# Side-chain changes in a minibinder against a VOC domain-containing protein

Target, a VOC domain-containing protein from a Dehalococcoidia bacterium: MGRGRICRNRAASLWSEDRRGTVTEIRPCFAAFHVEDLEASARFYRDGLGIDLKPNDDPRHEEISWHDPYFHFALFPKEAPREPSLGLFVEDLDVAHERLVGMGAQVDREPYVAPWGREARYLDPDGNLISITERKTHRTQGQ

Starting minibinder, 66 residues: MTLEELLEEVGSIIAKESGHARFMAKLPARDLLEGPDPAAQESARENMRNFPEEARRLVREYLESR

Modelled complex:
Amino acid sequence: MGRGRICRNRAASLWSEDRRGTVTEIRPCFAAFHVEDLEASARFYRDGLGIDLKPNDDPRHEEISWHDPYFHFALFPKEAPREPSLGLFVEDLDVAHERLVGMGAQVDREPYVAPWGREARYLDPDGNLISITERKTHRTQGQ
Amino acid sequence: MTLEELLEEVGSIIAKESGHARFMAKLPARDLLEGPDPAAQESARENMRNFPEEARRLVREYLESR
Repeated sequence: MGRGRICRNRAASLWSEDRRGTVTEIRPCFAAFHVEDLEASARFYRDGLGIDLKPNDDPRHEEISWHDPYFHFALFPKEAPREPSLGLFVEDLDVAHERLVGMGAQVDREPYVAPWGREARYLDPDGNLISITERKTHRTQGQ
Repeated sequence: MTLEELLEEVGSIIAKESGHARFMAKLPARDLLEGPDPAAQESARENMRNFPEEARRLVREYLESR
């Protein structure tokens, strides 16, 4: 029987002030790499780490992936369309958006409503594409 | 039908174009059905208003059957 989210109380940010943990919890939800050789990479993760990446059933989008209930790990061929390489859950997307824009971050996709929640996409200073998805938890009561 | 089977079906109905989107599409139903966090469950109910009716129906039927 599931007990809820895995270890969510340990996602502390080194860059955030801890105000009783109410606004600082960041949780990864997604990681992806574009790789030169899907088969070689699949062998590395499967044989080396026991991570059994499985093919995507959709023929339009070549991908192999693995997940647990709240985290998705994917590999794409190098020539596949660009996808976010990192996805993060945040408690309050508007706060994160205002902070990132205030720092001069390039917005790749403005906040929008997806079936799974509000999210947005940004480029970090090195041009890595980052997806940020709003997922409210026990902290939303004070904000 | 198991929870994991339900969630695979829900994800496939909502998002067919990538494994990432299909994964993300399962999360509101997972939060509603097995999440111990009331705030996450409330947020899930709000997000599920944006689900296609077929997906909402499957979740409702699962709840009624268990």

The site centered on binder helix 2. There, Phe23 lay against target His67 and Pro69 to His72, Asp31 bridged target Tyr70 and Arg135, and Ala21, Met24, Ala25 and Pro28 surrounded target Trp116. Beyond this helix, Asp37 and Ala39 met target Thr137 and His138.

All structures and binding effects described here were computed, not measured. Residues belong to the binder unless identified as the target's.

## 1. Positions 14, 22, 25 and 35

The combination of p.Ile14Met, p.Arg22Trp, p.Ala25Arg and p.Gly35Arg was predicted to be highly damaging relative to the starting design. No reliable binding arrangement emerged. Ile14 had rested on target Pro115 and Ala25 on target Trp116, where a long, charged arginine may not have fitted.

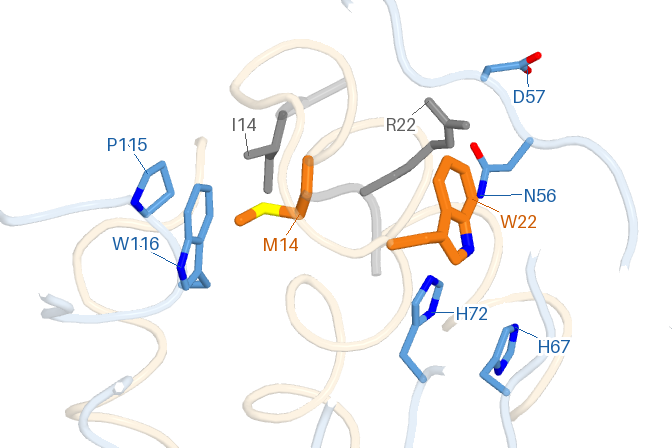
Mutations p.Arg22Trp and p.Ile14Met are shown with target Asn56, Asp57 and Pro115 (old side chains gray, new orange, target blue). Here and below, any dashes link polar atoms that lie close in one sampled model; the text goes by what most predictions agree on, which may be fewer bonds.

## 2. Positions 22, 28, 34 and 40

The mutant carrying p.Arg22Gln, p.Pro28Ile, p.Glu34Ile and p.Ala40Ile was predicted to bind worse. Ile28 still met target Trp116 and Ile40 settled against target Thr137, but Ile14, Phe23 and Met24 lost target Pro115, Pro69 and Cys29, respectively. Those losses may have outweighed the added packing.

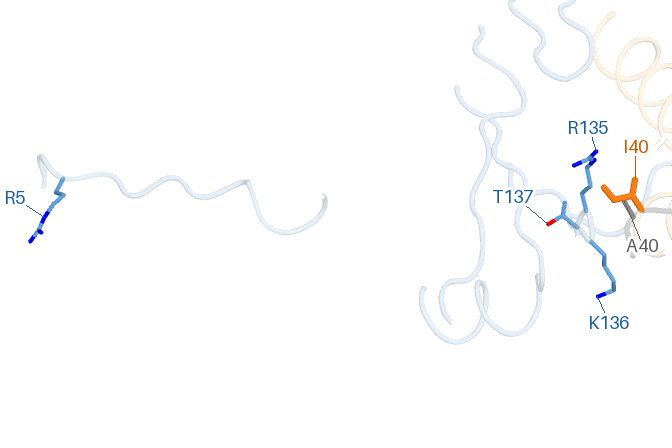
Mutation p.Ala40Ile is shown with target Arg135, Lys136 and Thr137.

## 3. Positions 14 and 22

Together, p.Ile14Glu and p.Arg22Leu were expected to hurt. In helix 1, Glu14 remained against target Pro115, but a carboxylate probably suited that nonpolar ring less well. Leu22 gave up arginine's glancing contact with target Asn56 and Asp57.

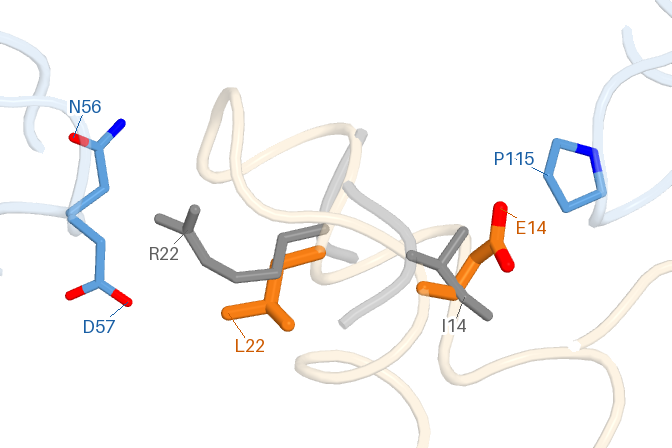
Mutations p.Ile14Glu and p.Arg22Leu appear with target Asn56, Asp57 and Pro115.

## 4. Positions 23 and 31

The calculation strongly disfavored p.Phe23Leu with p.Asp31Gln, and could not place the binder reliably. The mutations removed both the aromatic ring lying against target Tyr70, Phe71 and His72 and the charge paired with target Arg135. Either loss could have mattered.

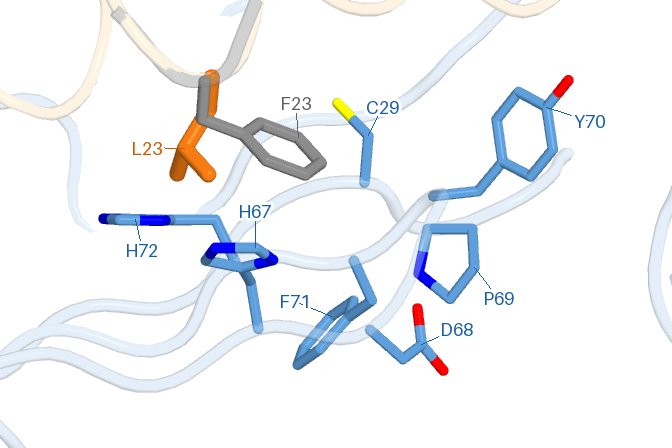
Mutation p.Phe23Leu is overlaid on the earlier pose beside target Tyr70, Phe71 and His72.

## 5. Positions 17 and 31

The pair p.Glu17Tyr and p.Asp31Tyr was predicted to be tolerated, without advantage. Tyr31 lay against target Tyr70 and Arg135 and hydrogen-bonded to the latter, perhaps compensating for the lost salt bridge. Loop residue 17 stayed peripheral.

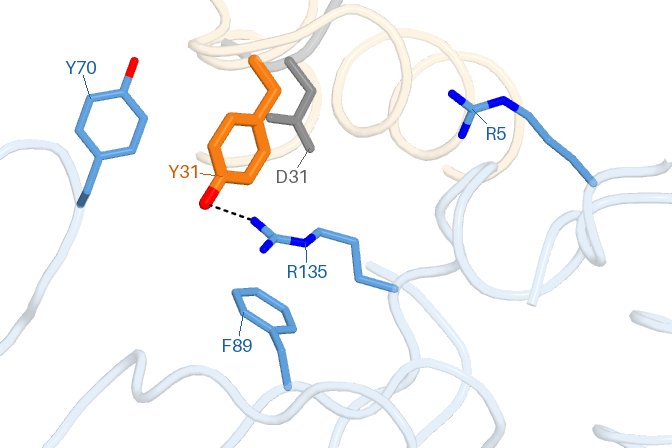
Mutation p.Asp31Tyr is shown with target Tyr70, Phe89 and Arg135.

## 6. Positions 22 and 36

With p.Arg22Ala and p.Pro36Leu, the design was predicted to bind much worse. The contacts did not explain this: Arg22 had only grazed target Asn56 and Asp57, and loop position 36 had no lasting partner before or after.

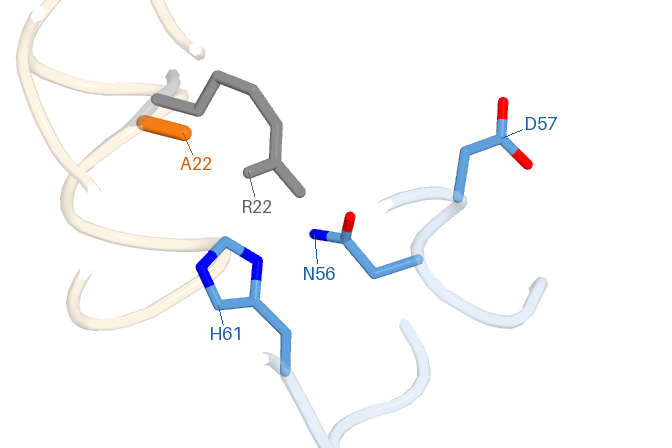
Mutation p.Arg22Ala appears with target Asn56, Asp57 and His61.

## 7. Positions 17 and 19

Mutations p.Glu17Gln and p.Gly19Gln were disfavored by the calculation. Gly19 had formed a backbone hydrogen bond to target Glu63. Gln19 instead leaned on target Asn56 and Glu63 and bonded to target Ser65, possibly a poor exchange. Gln17 remained marginal.

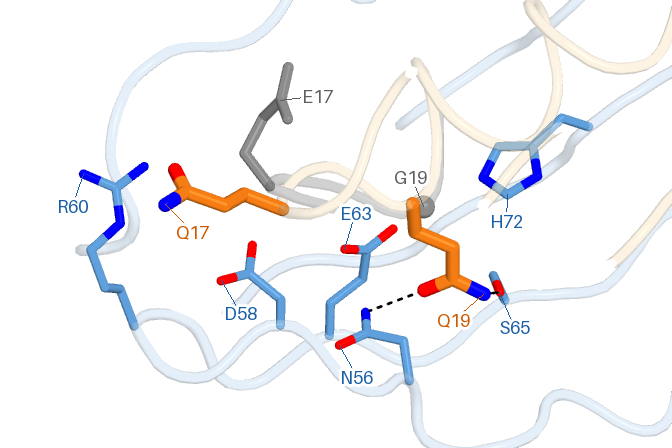
Mutations p.Gly19Gln and p.Glu17Gln appear with target Asn56, Arg60, Glu63 and Ser65.

## 8. Positions 8, 26, 31 and 47

Combining p.Glu8Thr, p.Lys26Val, p.Asp31Val and p.Asn47Phe was expected to hurt severely. The modelled complex was uncertain. Nonpolar replacements could not reproduce the bonds from Asp31 to target Tyr70 and Arg135, or from Asn47 to the target Trp116 backbone, which plausibly contributed.

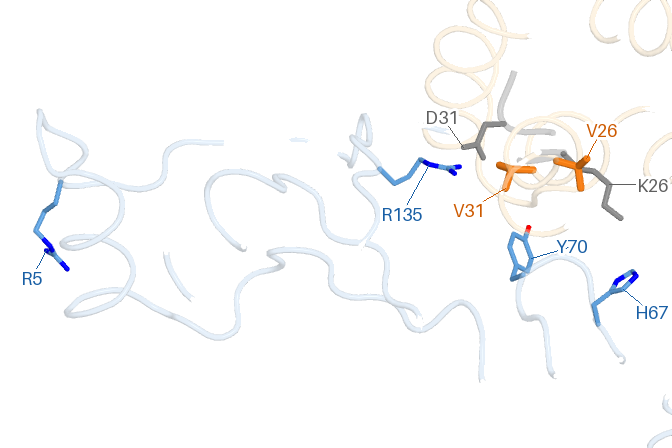
Mutations p.Asp31Val and p.Lys26Val appear with target His67, Tyr70 and Arg135.

## 9. Positions 28 and 37

The mutant with p.Pro28Phe and p.Asp37Arg was predicted to bind far worse. Phe28 reached target Arg135 as well as Trp116, and Arg37 bonded to target Thr137 and His138. However, the binder shifted, losing contacts with target Cys29 and Pro69. Bulk at 28, or positive charge beside a basic target segment, may have displaced it.

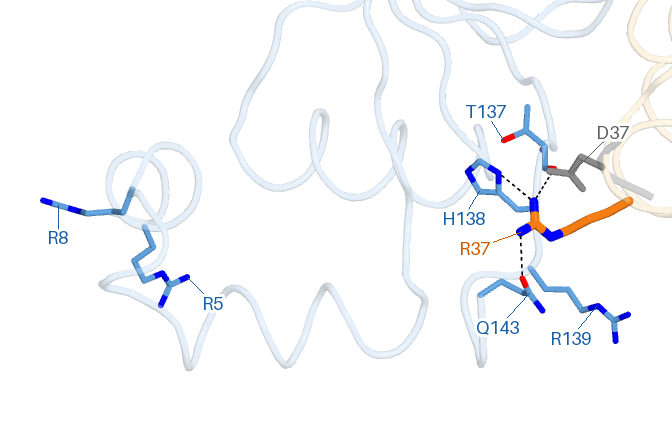
Mutation p.Asp37Arg is shown with target Thr137, His138 and Arg139.

## 10. Positions 16, 30, 36 and 37

The set p.Lys16Phe, p.Arg30Asn, p.Pro36Asp and p.Asp37Glu was predicted to be neutral, leaving the start as the best design so far. Asn30 traded packing against target Pro69 and Tyr70 for a hydrogen bond to that tyrosine. Glu37 paired with target Arg135 and Phe16 met target Arg60, while Gly19 switched its bond from target Glu63 to Glu83. Gains and losses apparently balanced.

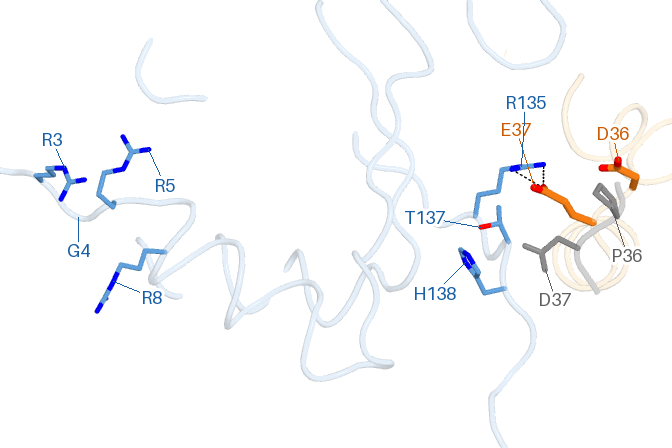
Mutations p.Asp37Glu and p.Pro36Asp appear with target Arg135, Thr137 and His138.

## 11. Positions 19 and 40

The pair p.Gly19Ser and p.Ala40Leu was predicted to be advantageous and was carried forward. Unlike glycine, Ser19 offered a small hydroxyl side chain, which bonded to target Glu63 and His72. It also touched target Phe76, and the backbones of Ser19 and His20 engaged target Glu83. In helix 3, the longer Leu40 reached target Arg135. Either mutation, or both, could explain the gain.

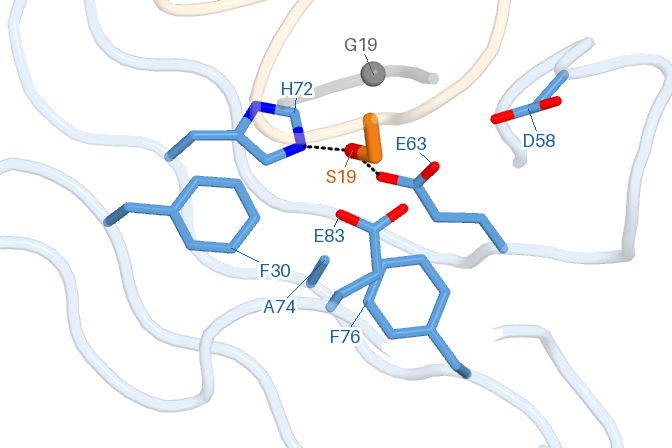
Mutation p.Gly19Ser is shown with target Glu63, His72, Phe76 and Glu83.

## 12. Positions 27 and 40

Against the new best design so far, p.Leu27Trp with p.Leu40Glu was strongly disfavored by the calculation. Trp27 kept target Phe89 but exchanged target Tyr70 for Arg135, and Asp31 lost its bond to that tyrosine, suggesting crowding. Glu40 abandoned leucine's packing against target Arg135 without forming a salt bridge.

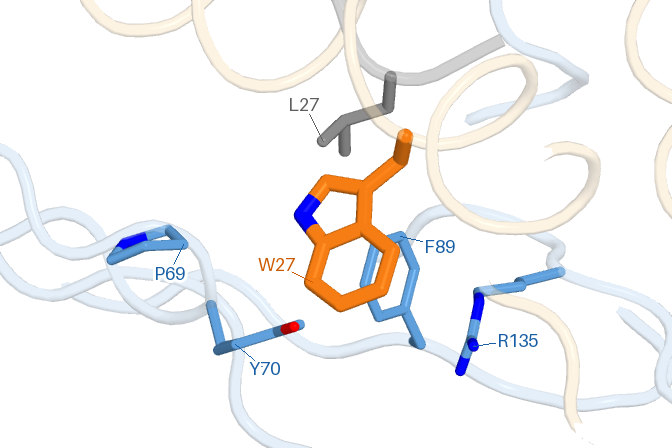
Mutation p.Leu27Trp appears with target Tyr70, Phe89 and Arg135.

## 13. Positions 30 and 39

Introducing p.Arg30Ile and p.Ala39Tyr was predicted to be very damaging. Both positions kept their partners, target Pro69 and Tyr70 for Ile30 and target Thr137 and His138 for Tyr39. The cost may have been indirect, since Ser19 lost its bond to target His72 and Met24 parted from target Phe89.

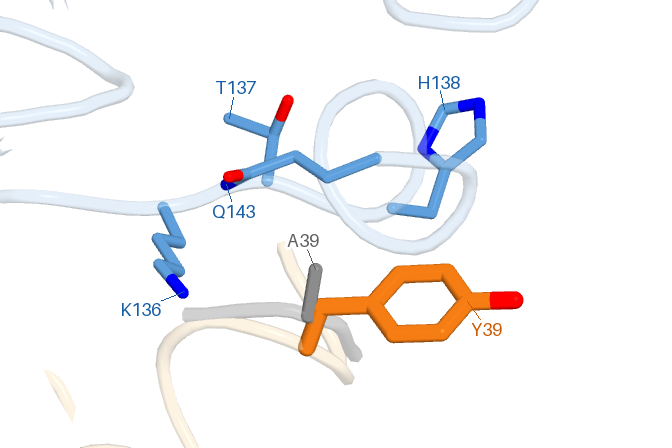
Mutation p.Ala39Tyr is shown with target Lys136, Thr137 and His138.

## 14. Positions 17 and 20

Mutations p.Glu17Gln and p.His20Phe were expected to make little difference and were not retained. Phe20 replaced histidine's hydrogen bonds to target Arg121 and Ser131 with broader packing that extended to target Trp116 and Glu119, perhaps an even trade. Residue 17 lost its backbone bond to target Arg60.

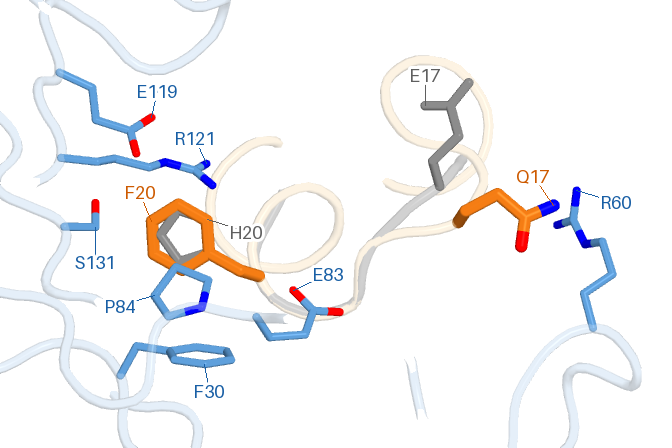
Mutations p.His20Phe and p.Glu17Gln appear with target Phe30, Arg60, Arg121 and Ser131.

## 15. Positions 14 and 16

With p.Ile14Val and p.Lys16Pro, the mutant was predicted to bind better and became the best design so far. Val14 preserved nonpolar contact with target Pro115, and Arg30 gained a bond to the target Pro69 backbone. Pro16 only brushed target Arg60, so any contribution may have come from stiffening its loop.

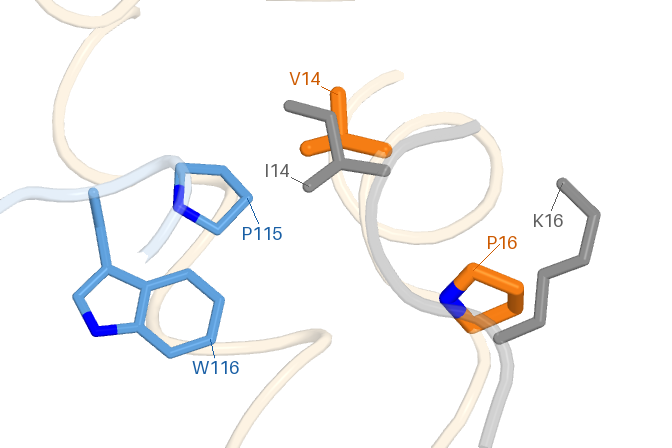
Mutations p.Ile14Val and p.Lys16Pro appear with target Pro115 and Trp116.

## 16. Positions 39 and 50

The calculation disfavored p.Ala39Val with p.Asn50Arg. In helix 3, Val39 added target Lys136, while previously unengaged position 50 reached target Val113 and bonded to the target Ala114 backbone. Yet Ser19 and His20 lost their backbone bonds to target Glu83, possibly the greater effect.

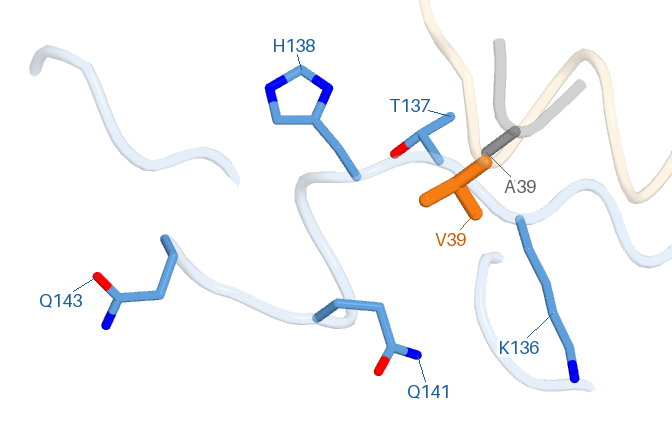
Mutation p.Ala39Val is shown with target Lys136, Thr137 and His138.

## 17. Positions 8 and 31

Together, p.Glu8Asp and p.Asp31Gly were expected to hurt greatly. Glu8 had merely skimmed target His67, making position 31 the likelier cause. Glycine removed the bonds to target Tyr70 and Arg135 and may have loosened helix 2, where Leu27 also lost target Tyr70.

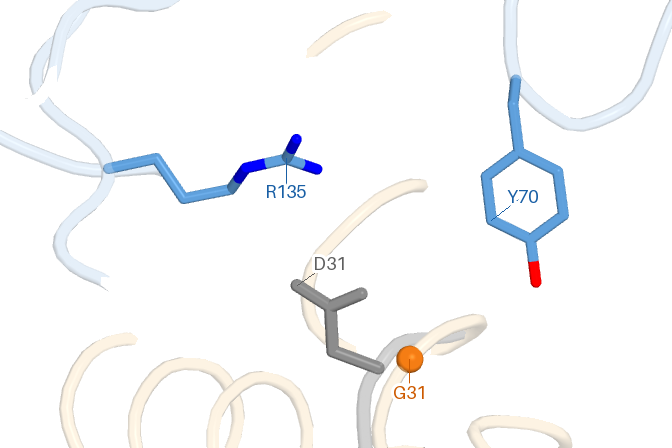
Mutation p.Asp31Gly appears with target Tyr70 and Arg135.

## 18. Positions 21, 28, 39 and 50

The set p.Ala21Gly, p.Pro28Val, p.Ala39Val and p.Asn50Arg was favored by the calculation and kept. Gly21 eased away from target Trp116, while Val28 maintained contact with it. Val39 added target Gln141, and Arg50 again engaged target Val113 and Ala114, now without loss of the backbone bonds to target Glu83.

Only Gly21 and Val28 distinguished this design from mutant 16, so one or both reversed the outcome. Removing a methyl group or a mid-helix proline may have let helices 2 and 3 seat together.

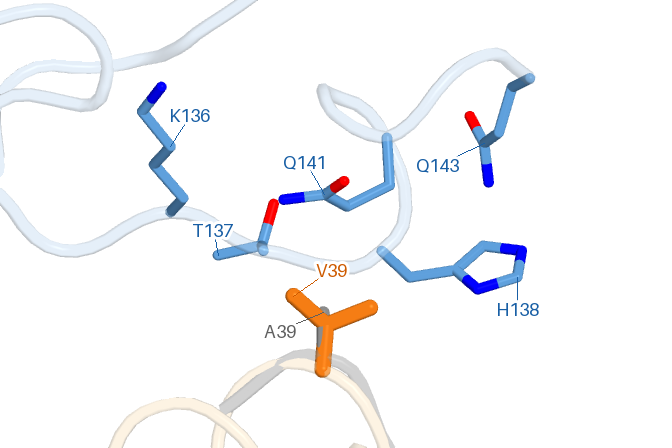
Mutation p.Ala39Val is shown with target Thr137, His138 and Gln141.

## 19. Positions 30 and 37

Adding p.Arg30Asp and p.Asp37His was predicted to be severely damaging. Both positions disengaged. Asp30 was probably too short to reproduce arginine's packing against target Pro69 and Tyr70, and His37 lost aspartate's bond to the target His138 backbone.

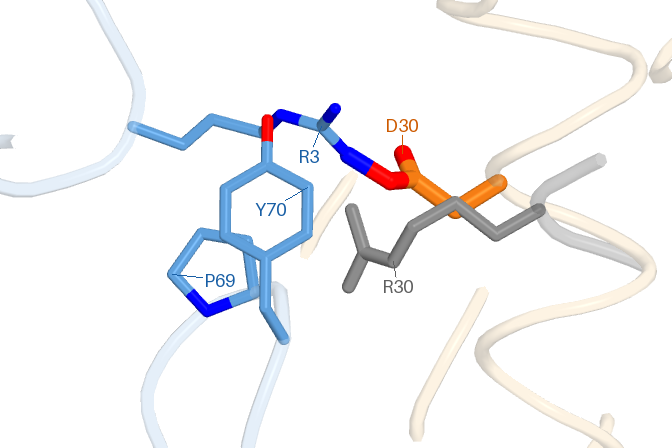
Mutation p.Arg30Asp appears with target Arg3, Pro69 and Tyr70.

## The resulting design

Mutant 18 was the best overall and was predicted to bind far better than the start. It carried p.Ile14Val, p.Lys16Pro, p.Gly19Ser, p.Ala21Gly, p.Pro28Val, p.Ala39Val, p.Ala40Leu and p.Asn50Arg.

Final sequence: MTLEELLEEVGSIVAPESSHGRFMAKLVARDLLEGPDPVLQESARENMRRFPEEARRLVREYLESR

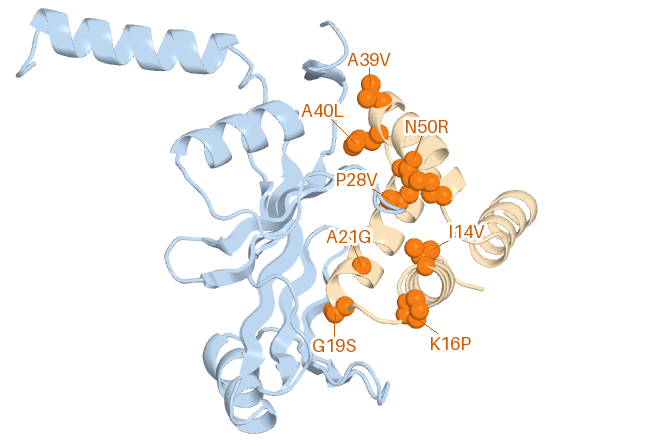
The final complex is shown with the target pale blue, the binder pale orange and side chains differing from the start as orange spheres.

## What the predictions favored

The predictions favored a nonpolar face on helix 2: Phe23 against target Tyr70 to His72, Met24 and Leu27 against target Phe89, and Val28 against target Trp116. Nonpolar Val14, Val39 and Leu40 flanked it, meeting target Pro115, Thr137 and Arg135, respectively.

Around this face, the preferred polar groups were a small hydroxyl at 19 for target Glu63 and His72, aspartate at 31 for target Arg135, an acid at 37, and Asn47 for the target Trp116 backbone. Arg30 covered target Pro69 and Tyr70, whereas Arg50 and Val39 were favored only alongside Gly21 and Val28. Phe20, Asn30, Tyr31 and Glu37 were tolerated alternatives that stayed engaged.

Because mutations came in groups, individual liabilities remain inferences. The calculations argued against charge at 14 or 40, glutamine at 19, leucine at 23, large side chains at 25, 27, 28 or 39, isoleucine or aspartate at 30, glycine, valine or glutamine at 31, and arginine or histidine at 37. Every mutant replacing Arg22 was also disfavored. Added contacts were generally favored only when the established ones on helix 2 largely survived.